The target is the Funneliformis protein 12159_t:CDS:1, with the sequence: MAMFVHVQAQDQAQNFGCKIKVYRPKQGAVYPFFSRQYIEYDVSDSCMTEGGDNGVNVGVISRTTGNKVYDVVKNGNLINTPRKLRFRINPIWATDGRKYYIRVTVNRRKSAISGDFTTVEEA

The starting design is an 88-residue minibinder: DYDYYGDDDYRDDDYYQLLLYRRLLRITRRFPSAALRRQARRAFYRWLRRQFPNYQGPDYDYLRRAAGAYQVDSPIAQAFLARIRRLA

Structure prediction before any mutation:
């Protein structure tokens, strides 16, 4: 029984029950600067445990660089964090014509992403 | 179903930047060309990025201090708007 097989199985088992789905933004959405937009996501009950960490982070990621450019939720608690969040397209981080996506991370361990959206100076 | 965190939507993280942007749009409405209006908007985006070089979202203490400095009536914002007015 190889050690790396055991590690792979253990890692998959740790993430098996928690499921994250990000419904909005939709793939191909186009958002003008300063418009208010929404993130819709959900997590399965197994992502949350009584007395556990229950951490959630929701960030805007540049498709071009792979870097996080904005925190919508930083170090939130899944129990108290709404499943519909708002954020505004701010040209401080958004560049005309560039693509981004939302990444939802639970317990700094499991992530899911939205479709890509494009930010534009004018719609 | 507009505010998930409360009733106060005019106090978004980006509230003062939005207000300043709206003032820019009002000033530039009287500019003689679309090219000049576009130049003003591009100058504003560059100016904003210089004011917030490491902006990555809400840091309430940082945003409170920074937002106050960039309110429309602040000296920094007024100096920028004076430059914009001189484009036309």
């Amino acid at each position: 029984m190889a050690m790396f097989v055991h590690v792979q199985a253990q890692d998959q088992a740790q993430n098996f029950g928690c499921k994250i789905k990000v419904y909005r933004p939709k793939q191909g959405a186009v958002y003008p600067f300063f418009s208010r937009q929404y993130i819709e996501y959900d997590v399965s009950d197994s992502c949350m445990t009584e007395g556990g960490d229950n951490g959630v982070n929701v960030g805007v990621i540049s498709r071009t660089t792979g870097n996080k450019v904005y925190d919508v939720v930083k170090n939130g608690n899944l129990i108290n964090t709404p499943r519909k969040l708002r954020f505004r397209i701010n040209p401080i981080w958004a560049t005309d014509g560039r693509k981004y996506y939302i990444r939802v991370t639970v317990n700094r361990r499991k992530s899911a992403i939205s479709g890509d959206f494009t930010t534009v100076e004018e719609a | 179903d507009y505010d998930y965190y409360g009733d106060d939507d005019y106090r978004d993280d980006d509230y003062y930047q939005l207000l300043l942007y709206r003032r820019l749009l009002r000033i530039t409405r009287r500019f003689p060309s679309a090219a000049l209006r576009r130049q003003a908007r591009r100058a504003f985006y560059r100016w904003l990025r210089r004011q917030f070089p490491n902006y990555q979202g809400p840091d309430y203490d940082y945003l409170r201090r920074a937002a106050g400095a960039y309110q429309v009536d602040s000296p920094i914002a007024q100096a920028f708007l004076a430059r914009i007015r001189r484009l036309a």

The site combines target strand residues, including F34, R36, Y70, D71 and R88, with loop residues such as N90, P91, I92, D96, E121 and E122. The binder meets it with an acidic opening loop, its first two helices and the loop that follows them. All structures and binding effects here are computer predictions, not laboratory measurements. Each candidate makes replacements in the parent, the best binder so far, and is compared with it.

## Candidate 1

The replacements are D8E, D9Q, D14L and R41N. In the starting binder, D8 grazes target R86, D9 forms a salt bridge with target R36, D14 hydrogen-bonds to target N90, and R41 pairs with target E121 and E122.

In this model, the set leaves the binder far worse at binding. The candidate cannot be placed reliably on the target. Removing complementary charges at both ends of the site is a plausible cause, though no single replacement can be blamed.

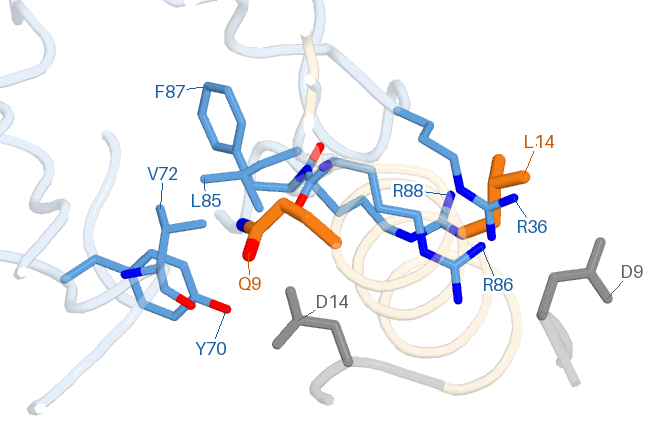
D9Q and D14L laid onto the parent's pose near target R36, Y70, R86 and R88, with old side chains gray, new ones orange and target residues blue. Here and below, any dashes link polar atoms that lie close in one sampled model; the text goes by what most predictions agree on, which may be fewer bonds.

## Candidate 2

This candidate carries D13P, Q56N and Q71A. Binder D13, in helix 1, hydrogen-bonds to target Y70, and loop residue Q56 makes a backbone-to-backbone hydrogen bond with target D71. Binder Q71 has no lasting contact.

Predicted binding improves, and this becomes the parent. P13 only brushes target Y70, N56 keeps the backbone bond, and binder Q17 gains a hydrogen bond to target N90. Proline may steady the start of helix 1, but the three effects cannot be separated.

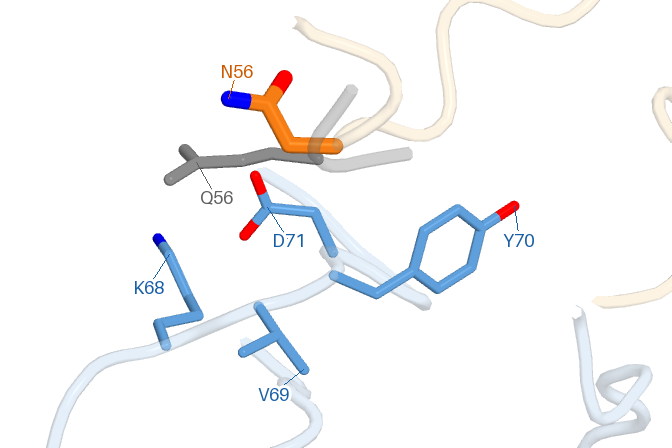
Q56N beside target V69, Y70 and D71.

## Candidate 3

L18N, R41Q, R42K and F44L come together. Binder L18 and F44 rest against target F34, while R41 and R42 in helix 2 form salt bridges with the target's acidic patch of D96, E121 and E122.

Given these replacements, the binder is expected to bind far worse. No dependable pose emerges. The likely cost is less nonpolar cover for target F34, a lost charge at binder position 41, or both.

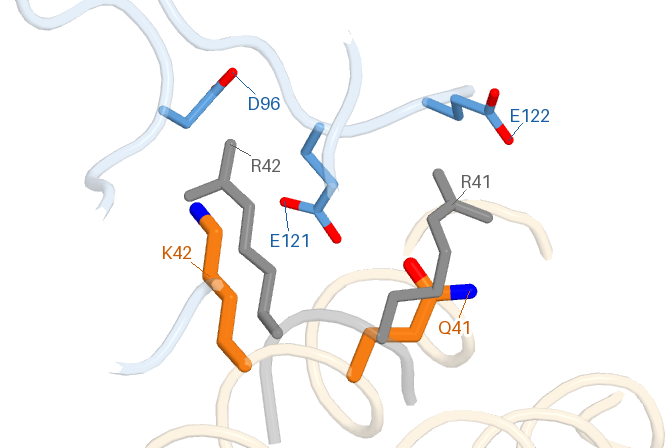
R41Q and R42K with target D96, E121 and E122.

## Candidate 4

Q17F in helix 1 accompanies A66L, A67R and A69E in and just after helix 3. Binder Q17 hydrogen-bonds to target N90, and the alanines make no persistent contact.

Introducing the set increases predicted affinity, and all four are carried forward. F17 lies against target I92, and binder D9 gains salt bridges with target R36 and R88. Binder R42 loses its link to target D96, and R49 its bond to the backbone of target A94. Covering an isoleucine with a nonpolar ring could explain the gain, although the other replacements, still clear of the target, may contribute.

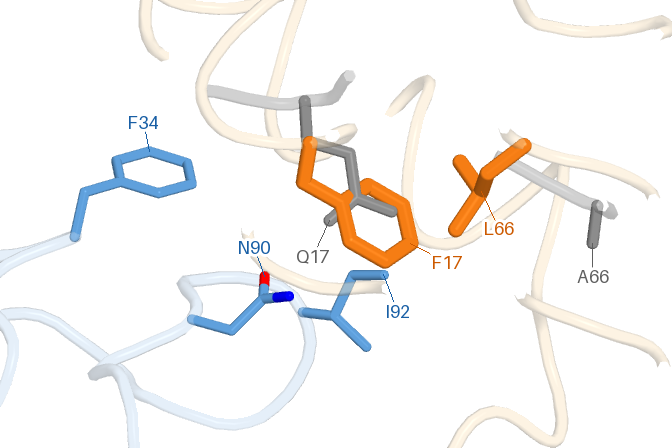
Q17F and A66L, with target F34, N90 and I92.

## Candidate 5

The replacements are N56R, P58V, D61E and E69A. Binder N56 holds the backbone bond to target D71, and P58 lightly touches target Y70, D71 and V72. The other two make no regular contact.

In this model, the binder appears worse at binding, so the parent stays. R56 keeps the backbone bond and also reaches target V69 and the backbone of K68, while V58 only skims target D71. Binder R42 regains target D96, but D9 loses target R88. That lost bridge, or a looser loop without proline, may outweigh the additions.

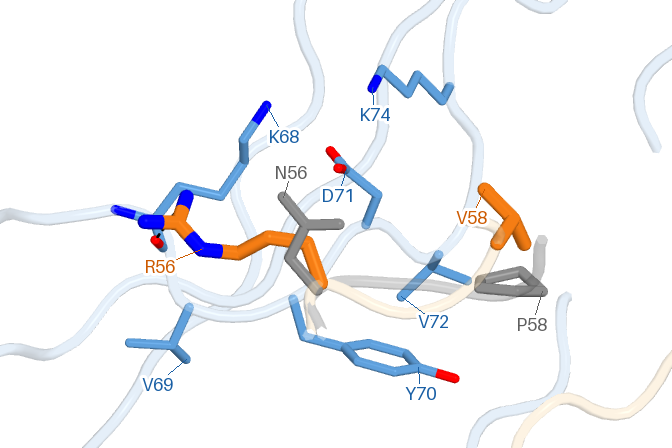
N56R and P58V along target K68, V69, Y70 and D71.

## Candidate 6

This candidate combines Y2F, D14S and L48W. Binder Y2 has no stable contact, D14 hydrogen-bonds to target Y70 and N90 and lies against R88, and L48 in helix 2 meets target I92.

Modelled binding deteriorates sharply. S14 retains only the contact with target R88, W48 still meets target I92, and binder F17 takes over from F44 against target F34. The missing hydrogen bonds are one plausible cause, and crowding by tryptophan is another.

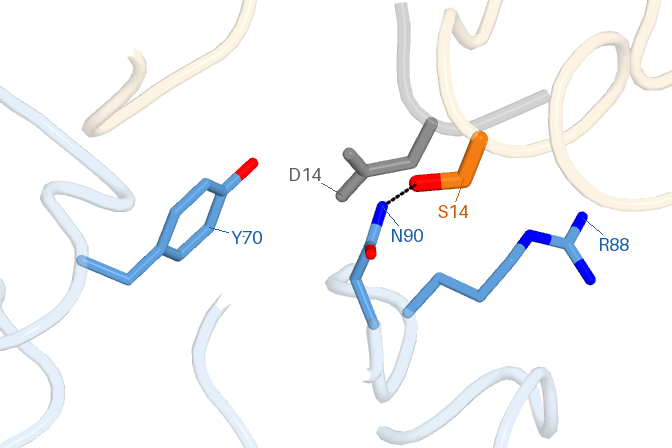
D14S among target Y70, R88 and N90.

## Candidate 7

Y2R, Y5D, L18F and Y55K are made together. Binder Y2 is free of the target, Y5 touches target P82, L18 touches target F34, and loop residue Y55 lies across target Y70 and I92.

With these, the binder is predicted to bind much worse. The pose shifts: F18 reaches target F34 and R88, but D5 loses contact and K55 only grazes target V69 and I92. Hydrogen bonds from binder Y45 to target E121 and from N56 to target D71 disappear. Lysine probably cannot stand in for the broad tyrosine ring, though its share of the loss is unknown.

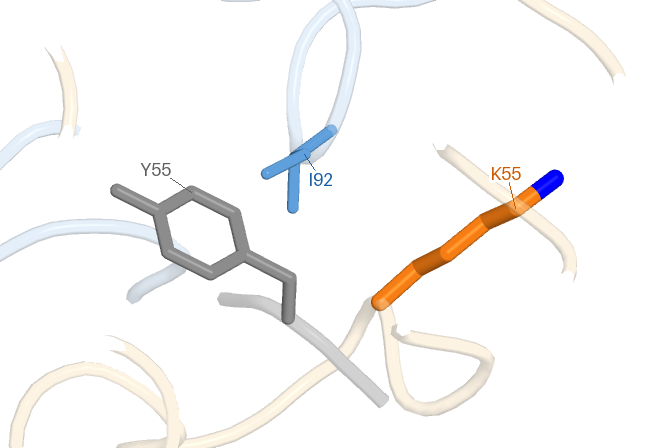
Y55K near target I92, with the old binder laid onto the new pose.

## Candidate 8

A77V is a single replacement in helix 4, where the alanine has no sustained contact with the target.

Introducing it raises predicted affinity, and V77 joins the parent. The valine does not engage the target either, so contacts do not explain the gain. It may fill space within the binder's own fold.

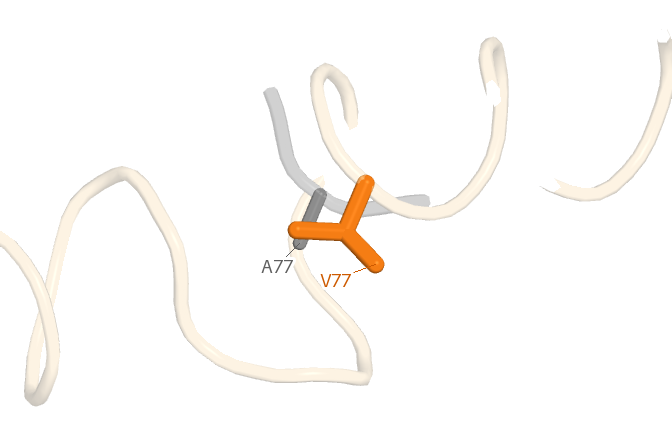
A77V, with no target residue close enough to draw.

## Candidate 9

The replacements are Y2W, L18I, Y45W and R49Q. Binder Y2 is unengaged, and L18 meets target F34. In helix 2, Y45 lies against target F33, P91 and E121 and hydrogen-bonds to that glutamate, while R49 touches target I92 and bonds to the backbone of P91.

In this model, binding looks far worse. W2 reaches target K84 and R86, I18 adds target R88, and Q49 adds a backbone bond to target I92. However, W45 keeps its neighbours without the hydrogen bond, and binder D9 loses target R88. Those polar links may be worth more than the added contacts.

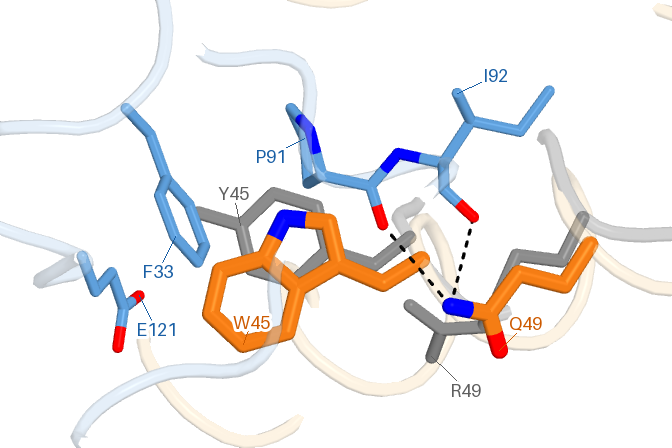
Y45W and R49Q against target F33, P91, I92 and E121.

## Candidate 10

This candidate carries D14G, L18Y, I27V and A71D. Binder D14 sits against target R88 and hydrogen-bonds to N90, and L18 meets target F34. Binder I27 and A71 make no lasting contact.

Computed binding deteriorates. Y18 stays on target F34, but G14 makes only glancing contact with target R88 and N90. Losing the aspartate's charge and hydrogen bond is a likely contributor.

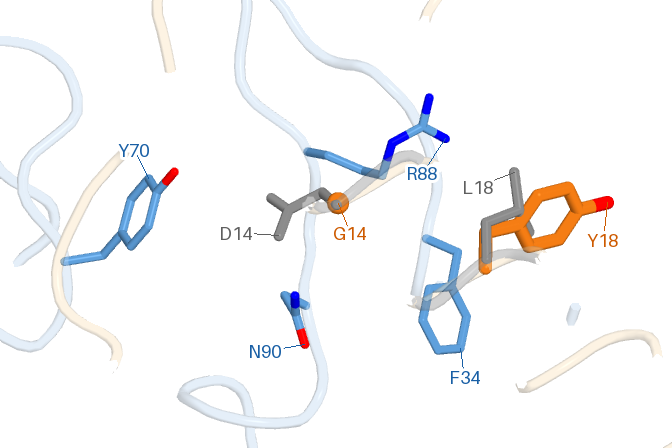
D14G and L18Y with target F34, R88 and N90.

## Candidate 11

I27D in helix 1 is combined with A43R and Q51E in helix 2. None of the old residues engages the target.

Given these, the binder is expected to bind about as well, and the parent is kept. The new charges find no target partners, which probably explains the tolerance. Binder D14 gains a hydrogen bond to target Y70 without evident benefit.

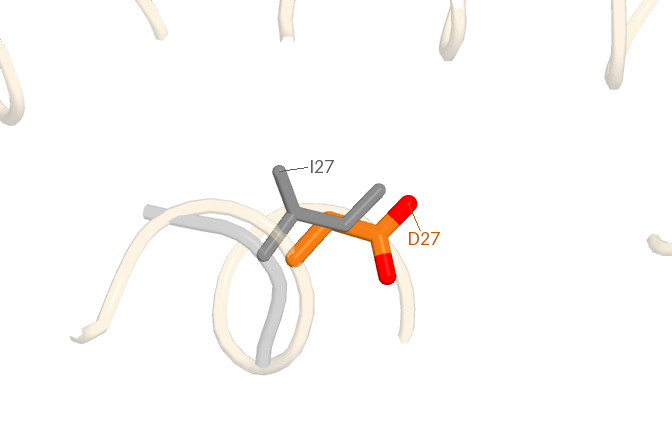
I27D, with no target residue in drawing range.

## Candidate 12

R30N replaces a helix 1 arginine that has no regular target contact.

Introducing it leaves predicted affinity essentially unchanged, and it is not retained. N30 also stays clear of the target, so the charge here seems dispensable.

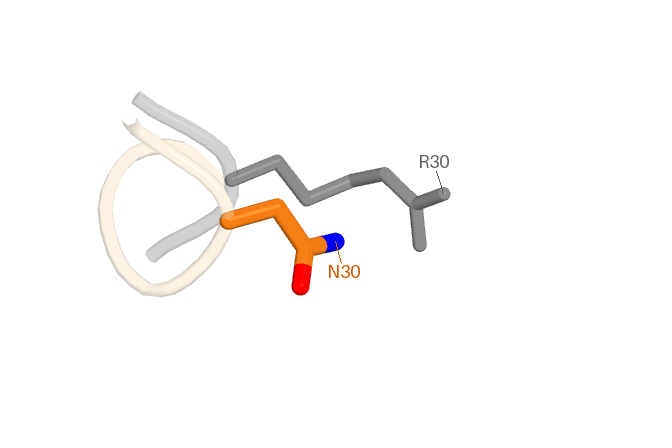
R30N, too far from the target for any of its residues to be drawn.

## Candidate 13

I27D now stands alone, replacing an isoleucine outside the interface.

In this model, the binder appears no better or worse at binding, and the parent stays. D27 makes no persistent contact. Together with candidate 11, this suggests that the position need not be hydrophobic.

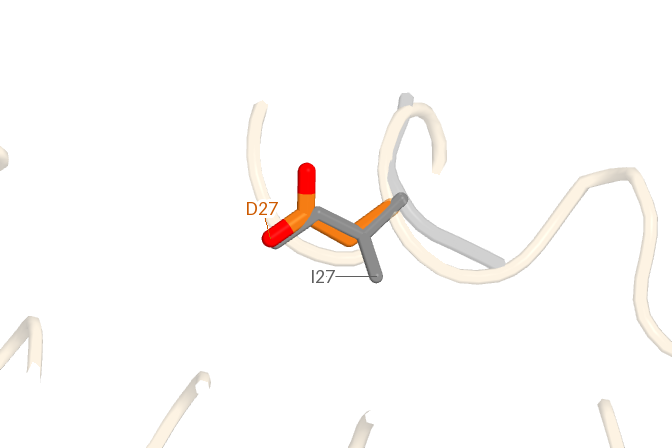
I27D alone, with no target residue near enough to show.

## Candidate 14

R42N replaces a helix 2 arginine that, in the current parent, forms salt bridges with target D96 and E121.

Predicted binding remains comparable, and the parent keeps R42. N42 gives up these bridges and gains nothing. They may be too exposed to water to add much, or binder R41 and Y45 may hold this patch well enough.

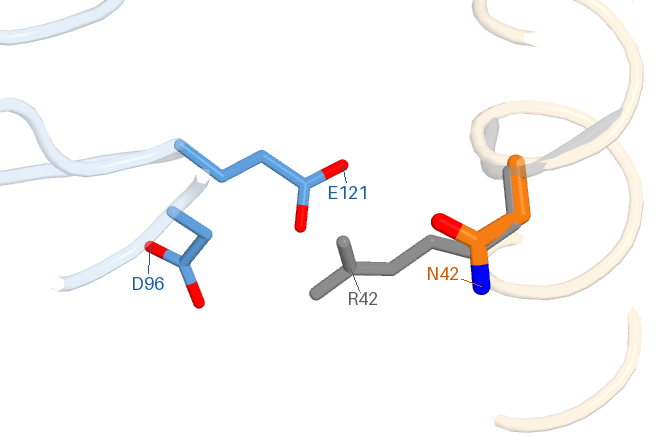
R42N opposite target D96 and E121.

## Candidate 15

The replacements are D9E, Y15S, L18E and L48V. Binder D9 pairs with target R36, R86 and R88, Y15 brushes target R88, L18 meets target F34, and L48 meets target I92.

With this set, the binder is predicted to bind far worse. E9 loses the salt bridges despite keeping its charge, while S15 and V48 keep similar contacts. E18 pairs with target R88 but places a charge against target F34. Aspartate's shorter reach may suit the arginine cluster, and burying a carboxylate is probably costly.

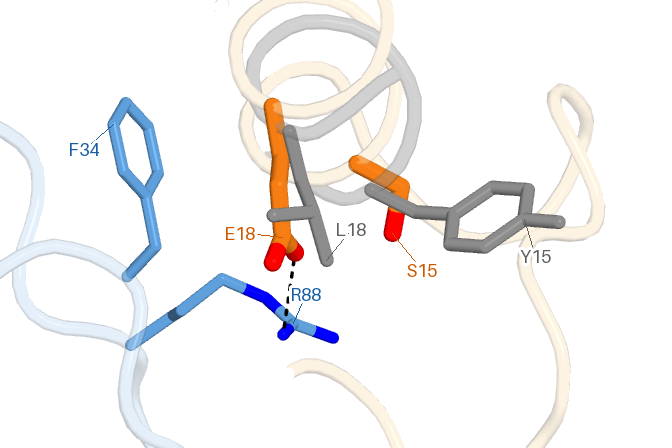
L18E and Y15S beside target F34 and R88.

## Candidate 16

D14S is made alone. The parent's aspartate lies against target R88 and N90 and hydrogen-bonds to the latter.

Introducing it greatly decreases predicted affinity. S14 hydrogen-bonds to target R88 but loses N90, so this replacement could by itself account for candidate 6. Every candidate without D14 fares worse, suggesting a need for a carboxylate that reaches the asparagine beside the arginine. The contacts do not explain why the glycine candidate loses less.

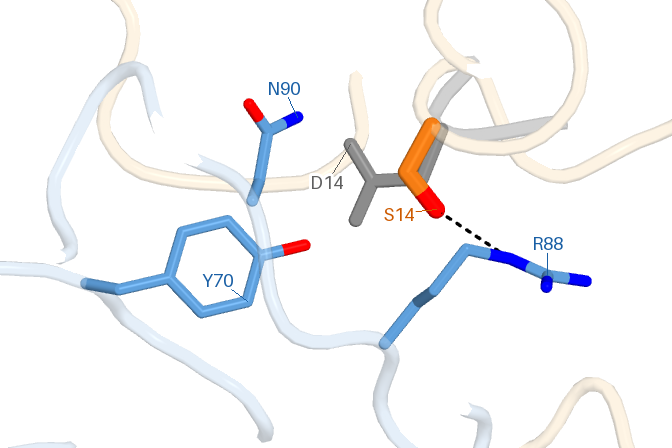
D14S alone, with target Y70, R88 and N90.

## Candidate 17

F17Y adds a hydroxyl to the helix 1 ring that rests on target I92.

In this model, it leaves the binder far worse at binding. Y17 keeps target I92 and hydrogen-bonds to N90, and binder R49 regains the backbone of target A94. Yet binder D9 loses target R36 and R88. Accommodating the hydroxyl may nudge helix 1 and the preceding loop away from those arginines.

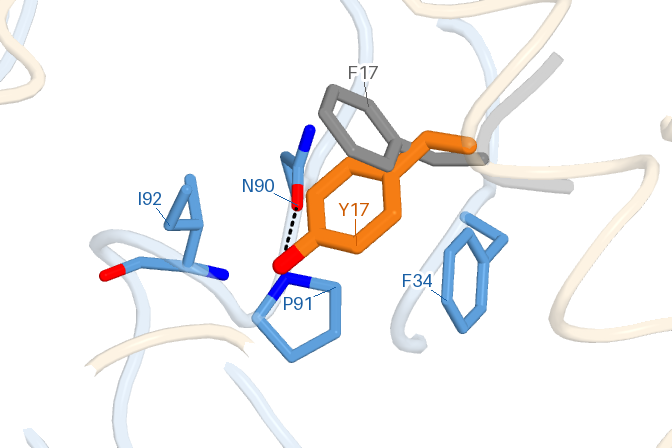
F17Y among target F34, N90, P91 and I92.

## The resulting design

The best design overall is candidate 8: DYDYYGDDDYRDPDYYFLLLYRRLLRITRRFPSAALRRQARRAFYRWLRRQFPNYNGPDYDYLRRLRGEYAVDSPIVQAFLARIRRLA

It carries D13P, Q17F, Q56N, A66L, A67R, A69E, Q71A and A77V. It is predicted to bind far better than the starting design, and its interface is modelled with confidence.

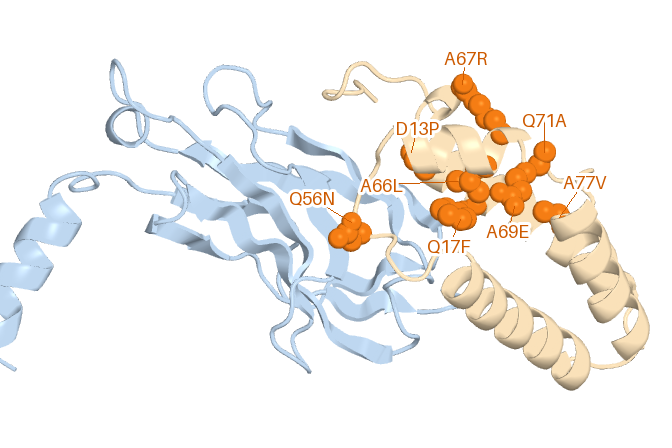
The final complex, with the target pale blue, the binder pale orange and side chains that differ from the start as orange spheres.

## What the target wants

The predictions favor short acidic side chains at the target's basic end: binder D9 facing target R36, R86 and R88, and D14 against target R88 and N90. In the middle they favor nonpolar cover, with binder L18 and Y21 on target F34, and F17, L48 and Y55 on target I92. The clearest evidence concerns D14 and F17, where a single replacement is enough for a large predicted loss. Most other preferences are inferred from grouped replacements, and Y21 is never varied.

At the target's acidic end, the favored arrangement keeps binder R41 by target E121 and E122, and the Y45 hydroxyl on target E121. Binder R49 and N56 hold the target backbone at P91 and D71, with P58 against target Y70. Binder positions 27, 30 and 42 appear tolerant, and V77 helps from outside the interface.

The predictions argue against serine at binder position 14, tyrosine at 17 and, less directly, charged residues at 18 or 55. They give little reason to add a contact if it costs the D9 salt bridges or the D14 hydrogen bond to target N90.